Scientist: The target is a metal/formaldehyde-sensitive transcriptional repressor from Pseudomonadota.

Its sequence is: MAHAVAEKQKLLNRVRRLRGQVDAIERALIADESCGDVMRIVTATRGAINGIMAEVVNGHIQAHMVDANRTPTEAERNAALELVDVLHTYIK

The starting nanobody is: QVQLVESGGGLVQAGGSLRLSCAASGFKFSYFAMYWYRQAPGKEREWVAAIYATDSSTEYADSVKGRFTISRDNAKNTVYLQMNSLKPEDTAVYYCYVDVDSEYWGQGTQVTVSA

Structure prediction before any mutation:
């Protein structure tokens, strides 16, 4: 349910920071900055995206694995399988 | 290298105003979005405001919208937070923040709003 997504506001704040990092890449490219300088910003941006992915995963775990003392529903099992797919596809 | 130095904090009565400044150095200030955060005693650090580099657009947390204004002066490498209509709930340490090649925080400036 909706309250299983723990902290929407914290996730939005991470997205706001990501927007600022994308702006910095654009400005560095327009200014013809060196490859090294551009790559430093790009690498930091990749780290920020990984942080968003980790926070989404954490929220999913907390929403669906709060009560270890009961049998998971079909919805909970499907959510767990979706999480495995996300980890395999994107985080590595 | 990257340095952020906040100033302008202090004690003010409810309904009053303060202007915070954050002097930045060690990076190409005009390329990067700048942010203000705050941390009240016993609470987690929370985002307050953002100002973006590309179009100087701004965003604010709901709790401060309409009362606080973030601005920047690229010639002085400085970001500001104008805080009006202050409430006791605004009492916190205010931090300047930038994400360059990693996260950088200032040391913070204390704002105390008395009833």
């Amino acid at each position: 349910m909706a309250h299983a997504v723990a902290e929407k506001q914290k996730l939005l704040n991470r997205v706001r920071r990501l927007r600022g990092q994308v702006d910095a890449i654009e400005r560095a490219l327009i200014a013809d900055e060196s490859c090294g300088d551009v790559m430093r910003i790009v690498t930091a941006t990749r780290g920020a995206i990984n942080g968003i992915m980790a926070e989404v995963v954490n929220g999913h775990i907390q929403a669906h694995m709060v009560d270890a003392n009961r049998t998971p529903t079909e919805a909970e099992r499907n959510a767990a399988l979706e999480l495995v797919d996300v980890l395999h596809t994107y985080i590595k | 290298q990257v340095q952020l130095v906040e100033s302008g904090g202090g004690l003010v009565q409810a309904g009053g105003s303060l202007r915070l400044s954050c002097a930045a150095s060690g990076f190409k200030f005009s390329y990067f979005a700048m942010y203000w955060y705050r941390q009240a005693p016993g609470k987690e650090r929370e985002w307050v405001a953002a100002i973006y580099a590309t179009d100087s657009s701004t965003e604010y947390a709901d709790s401060v919208k309409g009362r606080f204004t973030i601005s920047r002066d690229n010639a002085k490498n400085t970001v500001y937070l104008q805080m009006n209509s202050l409430k006791p709930e605004d009492t916190a340490v205010y931090y300047c923040y930038v994400d360059v090649d990693s996260e950088y925080w200032g040391q913070g400036t204390q704002v105390t709003v008395s009833a």

Colleague: Every structure and every effect on binding here is computed rather than measured, reflecting how a structure prediction judges the interface.

Scientist: Numbering each chain sequentially, what do Tyr31→Trp in the binder's CDR1 and Ser57→Thr in CDR2 do?

Colleague: The modelled interaction gets weaker. Tyr31 lies against the target's Arg27, Ala28 and Glu33 and hydrogen-bonds to that glutamate, while Ser57 bonds to target Arg19. The larger side chains may fit poorly, but the mutant has no reliable placement to confirm that.

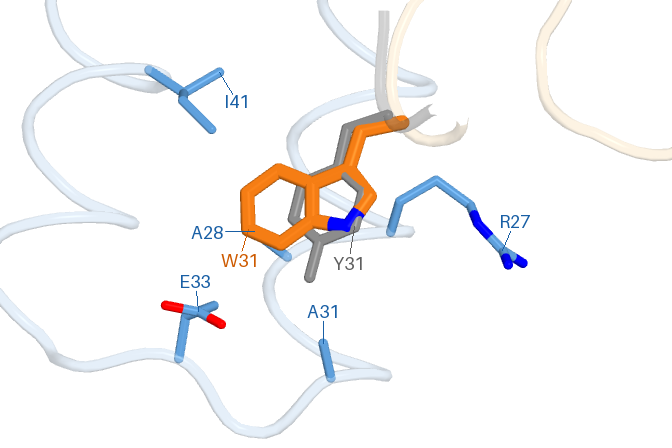
Tyr31→Trp near target Arg27, Ala28 and Glu33, with the old side chain gray, the new one orange and target residues blue. The close-ups each come from a single predicted structure, whose polar contacts are dashed; some don't hold up in repeat predictions, and the text doesn't count them.

Scientist: What about Thr54→Tyr in CDR2 with Asp99→Met in CDR3?

Colleague: The calculation disfavors them, so the starting design remains the incumbent. Thr54 hydrogen-bonds to target Asp23, and Asp99 to target Gln21. The new contacts are uncertain, though both replacements put bulkier, greasier groups at polar sites.

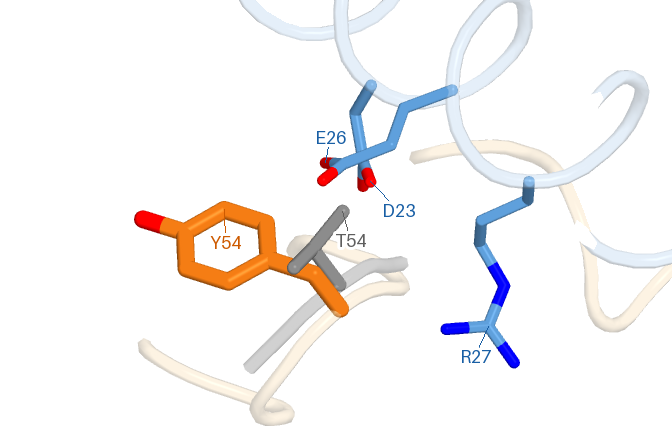
Thr54→Tyr beside target Asp23, Glu26 and Arg27.

Scientist: And Phe32→Asp in CDR1 with Glu103→Tyr in CDR3?

Colleague: The modelled interaction becomes much weaker. Phe32 covers the target's Ala24 and Ile41, and Glu103 forms a salt bridge with its Arg17. No trustworthy complex emerges, but I suspect a cost both for putting charge on a hydrophobic patch and for removing an arginine's partner.

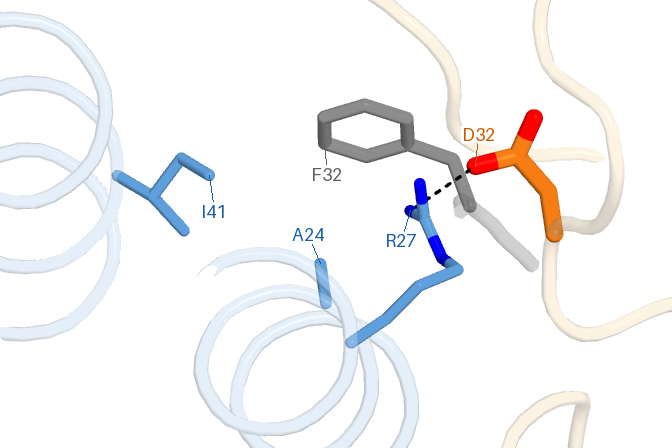
Phe32→Asp with target Ala24, Arg27 and Ile41.

Scientist: How do Ser30→Val in CDR1 and Tyr52→Asn in CDR2 fare?

Colleague: They are strongly disfavored by the calculation, and the binding geometry is unresolved. Ser30 only grazes target Arg27, whereas Tyr52 rests on target Arg19 and Gly20. Glycine leaves a helix surface open for a ring to cover, which asparagine probably does poorly.

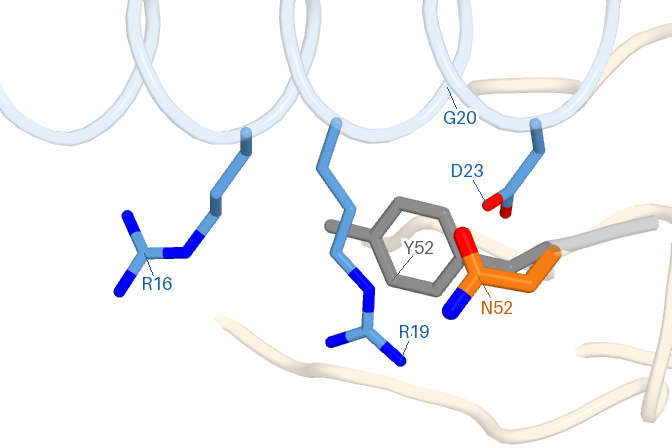
Tyr52→Asn, laid onto the incumbent's pose, near target Arg19 and Gly20.

Scientist: What happens with two glycines, Ser30→Gly and Asp99→Gly?

Colleague: The modelled interaction is essentially unchanged, and the incumbent stays. Position 30 still brushes target Arg27, while Gly99 gives up the hydrogen bond and most of the contact with target Gln21. The binder's Tyr37 also takes over from Tyr97 in bonding to target Arg17. The bond to Gln21 therefore looks dispensable.

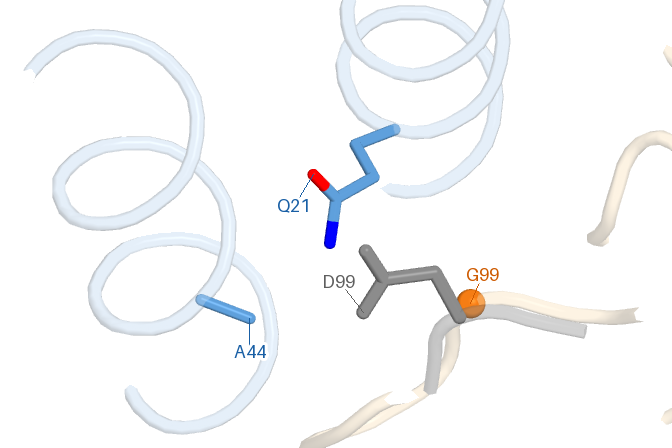
Asp99→Gly beside target Gln21 and Ala44.

Scientist: And Ala53→Leu with Asp55→Glu, both in CDR2?

Colleague: This mutant is disfavored by the calculation. Ala53 sits lightly against the target's Asp23 and Arg27, and Asp55 just reaches its Arg19. With no dependable structure for the mutant, such marginal contacts leave the result unexplained.

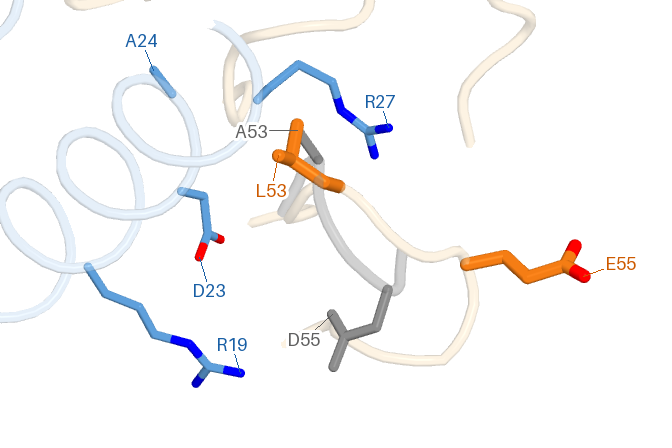
Ala53→Leu and Asp55→Glu near target Arg19, Asp23 and Arg27.

Scientist: What do Tyr52→Arg and Asp99→Arg give?

Colleague: A far weaker modelled interaction. They remove the ring over target Arg19 and Gly20 and the acid at target Gln21. Where the arginines settle is unclear, but this helix is already rich in arginine, so repulsion is plausible.

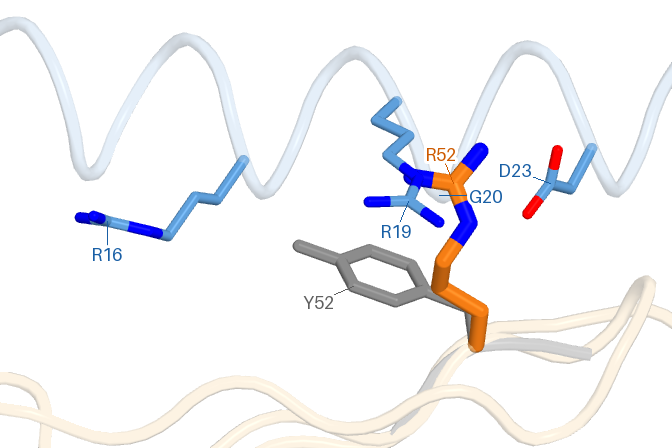
Tyr52→Arg, superimposed on the incumbent's pose, with target Arg16, Arg19 and Gly20.

Scientist: How about adding acids, with Tyr31→Asp and, in CDR3, Tyr97→Asp?

Colleague: The modelled interaction weakens. Tyr31 covers the patch around target Ala28, and Tyr97 both leans on and hydrogen-bonds to target Arg17. The aspartates cannot be placed confidently. Complementary charge near arginines apparently fails to make up for the lost packing surface.

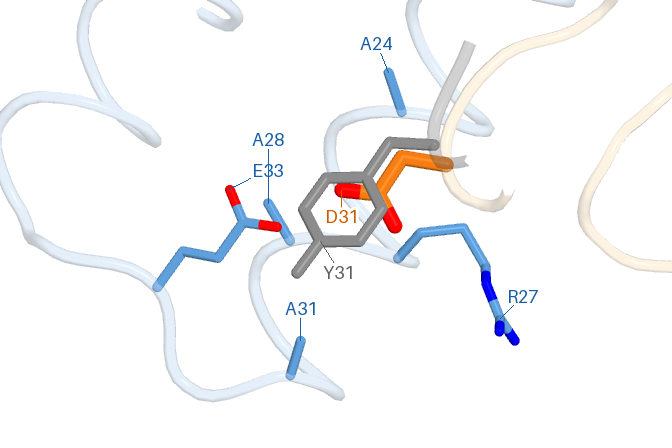
Tyr31→Asp beside target Arg27, Ala28 and Glu33.

Scientist: What comes of Ala33→Pro and Tyr35→Lys in CDR1?

Colleague: The calculation heavily disfavors the pair and finds no convincing arrangement. Ala33 skims target Gly20, while Tyr35 lies against target Arg16 and Arg17 and bonds to the Arg16 backbone. Lysine may be repelled there, and proline could distort the binder's backbone.

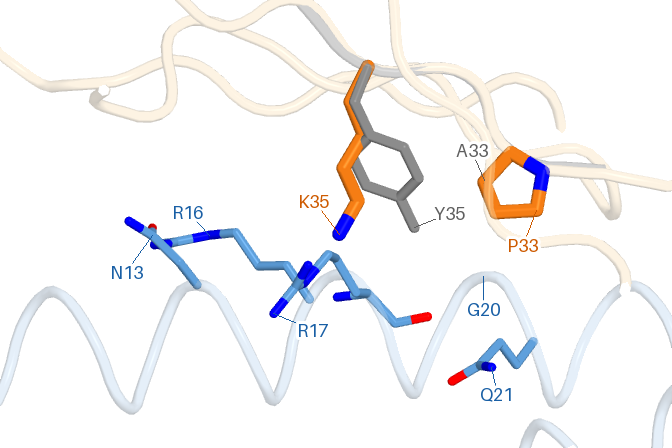
Ala33→Pro and Tyr35→Lys, laid onto the incumbent's pose, near target Arg16, Arg17 and Gly20.

Scientist: And Tyr31→Leu with Thr54→Gly?

Colleague: The modelled interaction gets stronger, and this mutant becomes the incumbent. Leu31 keeps the packing against target Arg27, Ala28 and Glu33 without tyrosine's hydrogen bond, and Gly54 bonds to target Asp23 through its backbone. New salt bridges join binder Lys28 to target Asp37 and binder Glu59 to target Arg19, while Asp99 loses its bond to target Gln21. Position 31 seems to need nonpolar coverage more than a hydroxyl, though neither replacement can be credited alone.

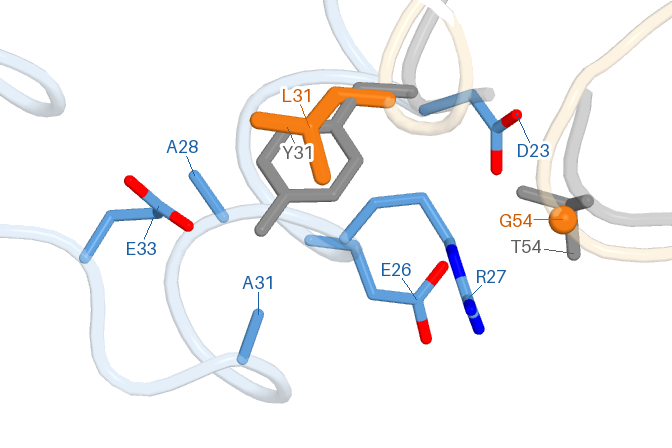
Tyr31→Leu and Thr54→Gly with target Asp23, Arg27, Ala28 and Glu33.

Scientist: On that background, what do Tyr35→Asp and Glu103→Asp do?

Colleague: They make the modelled interaction much weaker. Both original residues engage target Arg17, Tyr35 by packing and Glu103 by a salt bridge, and Tyr35 also bonds to the target's Arg16 backbone. Aspartate may be too short for these jobs, although the mutant's geometry is uncertain.

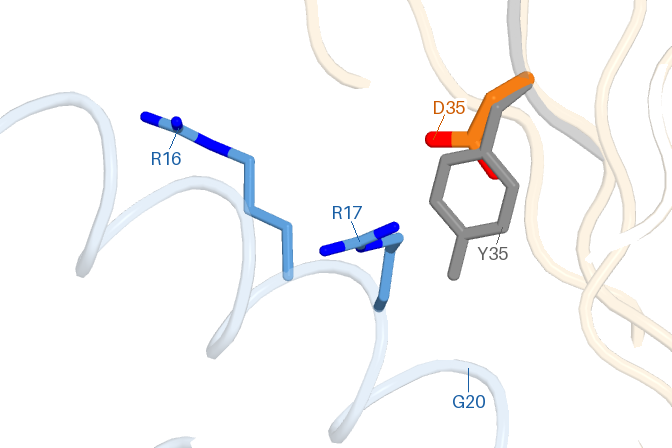
Tyr35→Asp, overlaid on the incumbent's pose, beside target Arg16, Arg17 and Gly20.

Scientist: What about Tyr52→Phe and Tyr97→Leu?

Colleague: The calculation strongly favors them, and both join Leu31 and Gly54 in the incumbent. Phe52 still covers target Arg19 and Gly20. Leu97 stays against target Arg17 without the old hydrogen bond, and binder Asp99 gains a salt bridge to that arginine. The binder loses the Lys28 bridge to Asp37, the Tyr35 bond to the Arg16 backbone and the Ser57 bond to Arg19. Perhaps nonpolar packing with a well-placed acid outweighs those links, but the two replacements' shares cannot be separated.

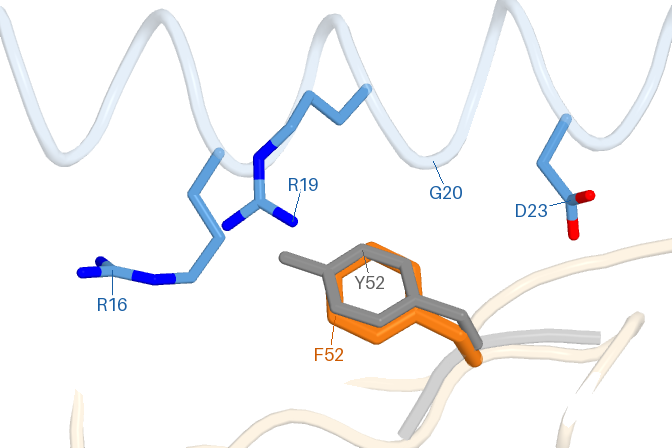
Tyr52→Phe near target Arg16, Arg19, Gly20 and Asp23.

Scientist: How does Tyr35→Asp fare alongside Ala50→Gln in CDR2?

Colleague: The modelled interaction weakens sharply. Where Ala50 hardly reaches target Arg16, Gln50 lies against it and bonds to its backbone, and binder Ala33 settles onto target Gly20. However, Asp35 keeps little of tyrosine's contact with target Arg17, and binder Glu59 loses its bridge to Arg16. Both mutants carrying Asp35 fare badly, suggesting that the ring matters.

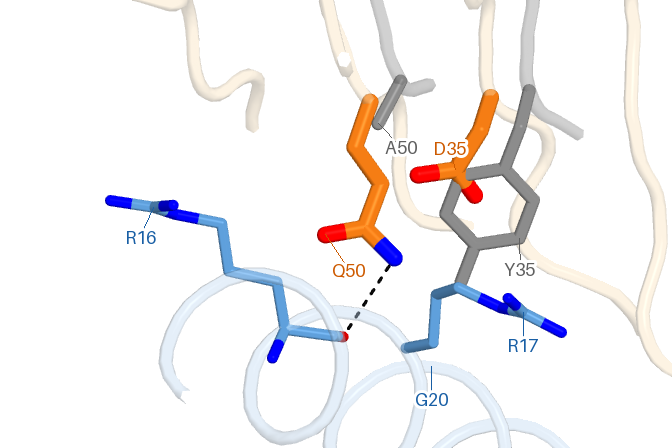
Ala50→Gln and Tyr35→Asp with target Arg16, Arg17 and Gly20.

Scientist: And Phe32→Ile with Asp99→Tyr?

Colleague: That pair is strongly disfavored by the calculation, with no reliable placement. Isoleucine may not cover target Ala24 and Ile41 as the ring does, and tyrosine cannot reproduce Asp99's salt bridge to target Arg17. Since glycine is tolerated at 99 in an earlier background, bulk beside target Gln21 may also be a problem.

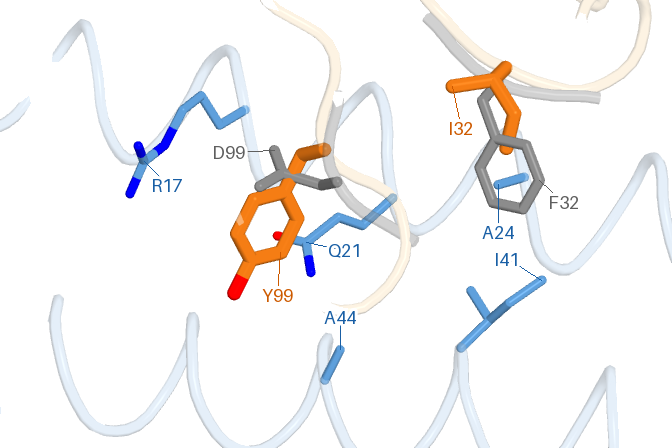
Phe32→Ile and Asp99→Tyr near target Arg17, Gln21, Ala24 and Ile41.

Scientist: What follows from Leu31→Lys and Gly54→Glu?

Colleague: A much weaker modelled interaction. Lys31 retains contact with target Arg27 and Glu33 but loses leucine's packing against Ala28. Glu54 keeps the backbone bond to target Asp23 and gains a bridge to Arg27, yet brings its negative charge close to Asp23. Binder Glu59 also loses its bridge to target Arg16. Those costs seem to exceed the gain.

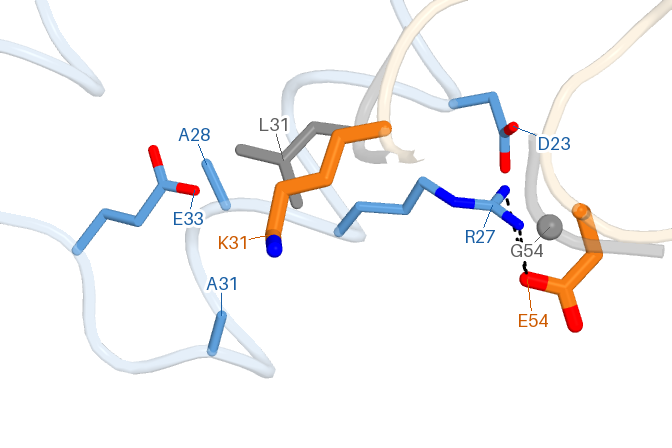
Leu31→Lys and Gly54→Glu with target Asp23, Arg27, Ala28 and Glu33.

Scientist: How about Leu31→Ile with Asp101→Gly in CDR3?

Colleague: The calculation disfavors this mutant by a wide margin. Ile31 still meets target Arg27 and Ala28, but both it and binder Lys28 lose their packing against target Glu33. Gly101 only grazes target Arg40 and Ala44, whereas Asp101 rests against Arg40. Binder Asp99 regains its bond to target Gln21, which apparently cannot offset the thinner packing.

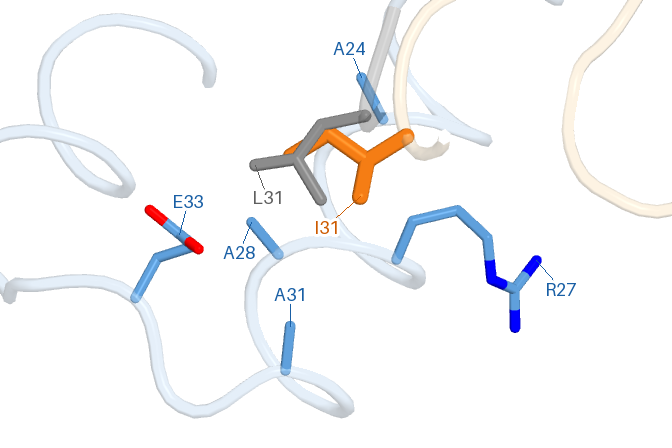
Leu31→Ile beside target Arg27, Ala28 and Glu33.

Scientist: And Phe52→Leu with Leu97→Lys?

Colleague: The modelled interaction gets far weaker, and the new contacts cannot be trusted. Leucine lacks the flat face that Phe52 offers target Arg19 and Gly20, and lysine puts positive charge where Leu97 meets target Arg17. Either could be responsible.

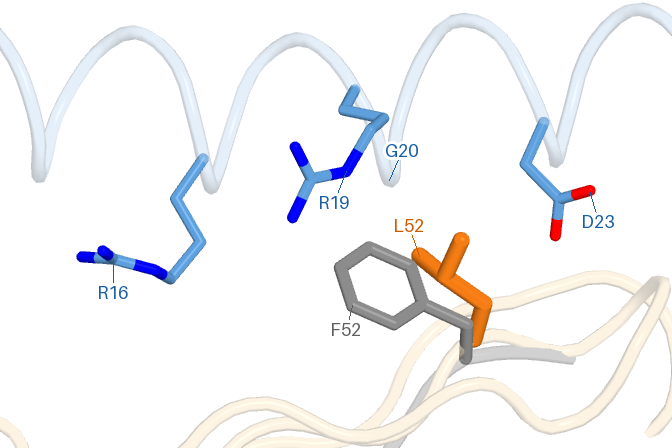
Phe52→Leu near target Arg16, Arg19 and Gly20.

Scientist: Which design comes out best overall?

Colleague: The one carrying Tyr31→Leu, Tyr52→Phe, Thr54→Gly and Tyr97→Leu. The calculation strongly favors it over the start, with moderate confidence in the predicted interface.

Its sequence is: QVQLVESGGGLVQAGGSLRLSCAASGFKFSLFAMYWYRQAPGKEREWVAAIFAGDSSTEYADSVKGRFTISRDNAKNTVYLQMNSLKPEDTAVYYCLVDVDSEYWGQGTQVTVSA

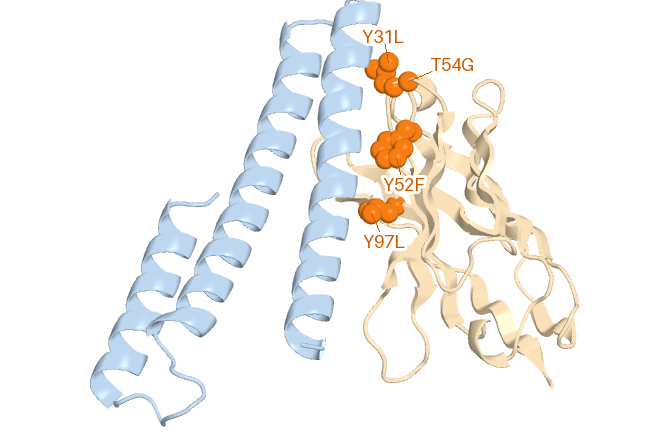
The whole final complex, with the target pale blue, the binder pale orange and side chains that differ from the start as orange spheres.

Scientist: So what does this target want from a binder?

Colleague: The predictions favor uncharged packing against its arginine-rich helical surface, with acids nearby to pair with the charges. On the binder, that means leucine at 31 over target Arg27, Ala28 and Glu33, phenylalanine at 32 over Ala24 and Ile41, and phenylalanine at 52 over Arg19 and Gly20. Glycine suffices at 54, where the backbone bonds to target Asp23.

Target Arg17 is a hub, covered by binder Tyr35 and Leu97 and paired with Asp99 and Glu103. The favored design also keeps salt bridges from Glu59 to target Arg16 and Arg19, from Lys28 to target Glu33 and from framework Glu44 to target Lys10. Its Trp47 and Asp101 rest against target Arg16 and Arg40, respectively.

The predictions disfavor mutants with positive charge at binder positions 31, 35, 52, 97 or 99, aspartate in place of packing residues, no ring at 32, 35 or 52, or large side chains at 54 or 99. Because the replacements all come in pairs, each of these preferences remains an inference.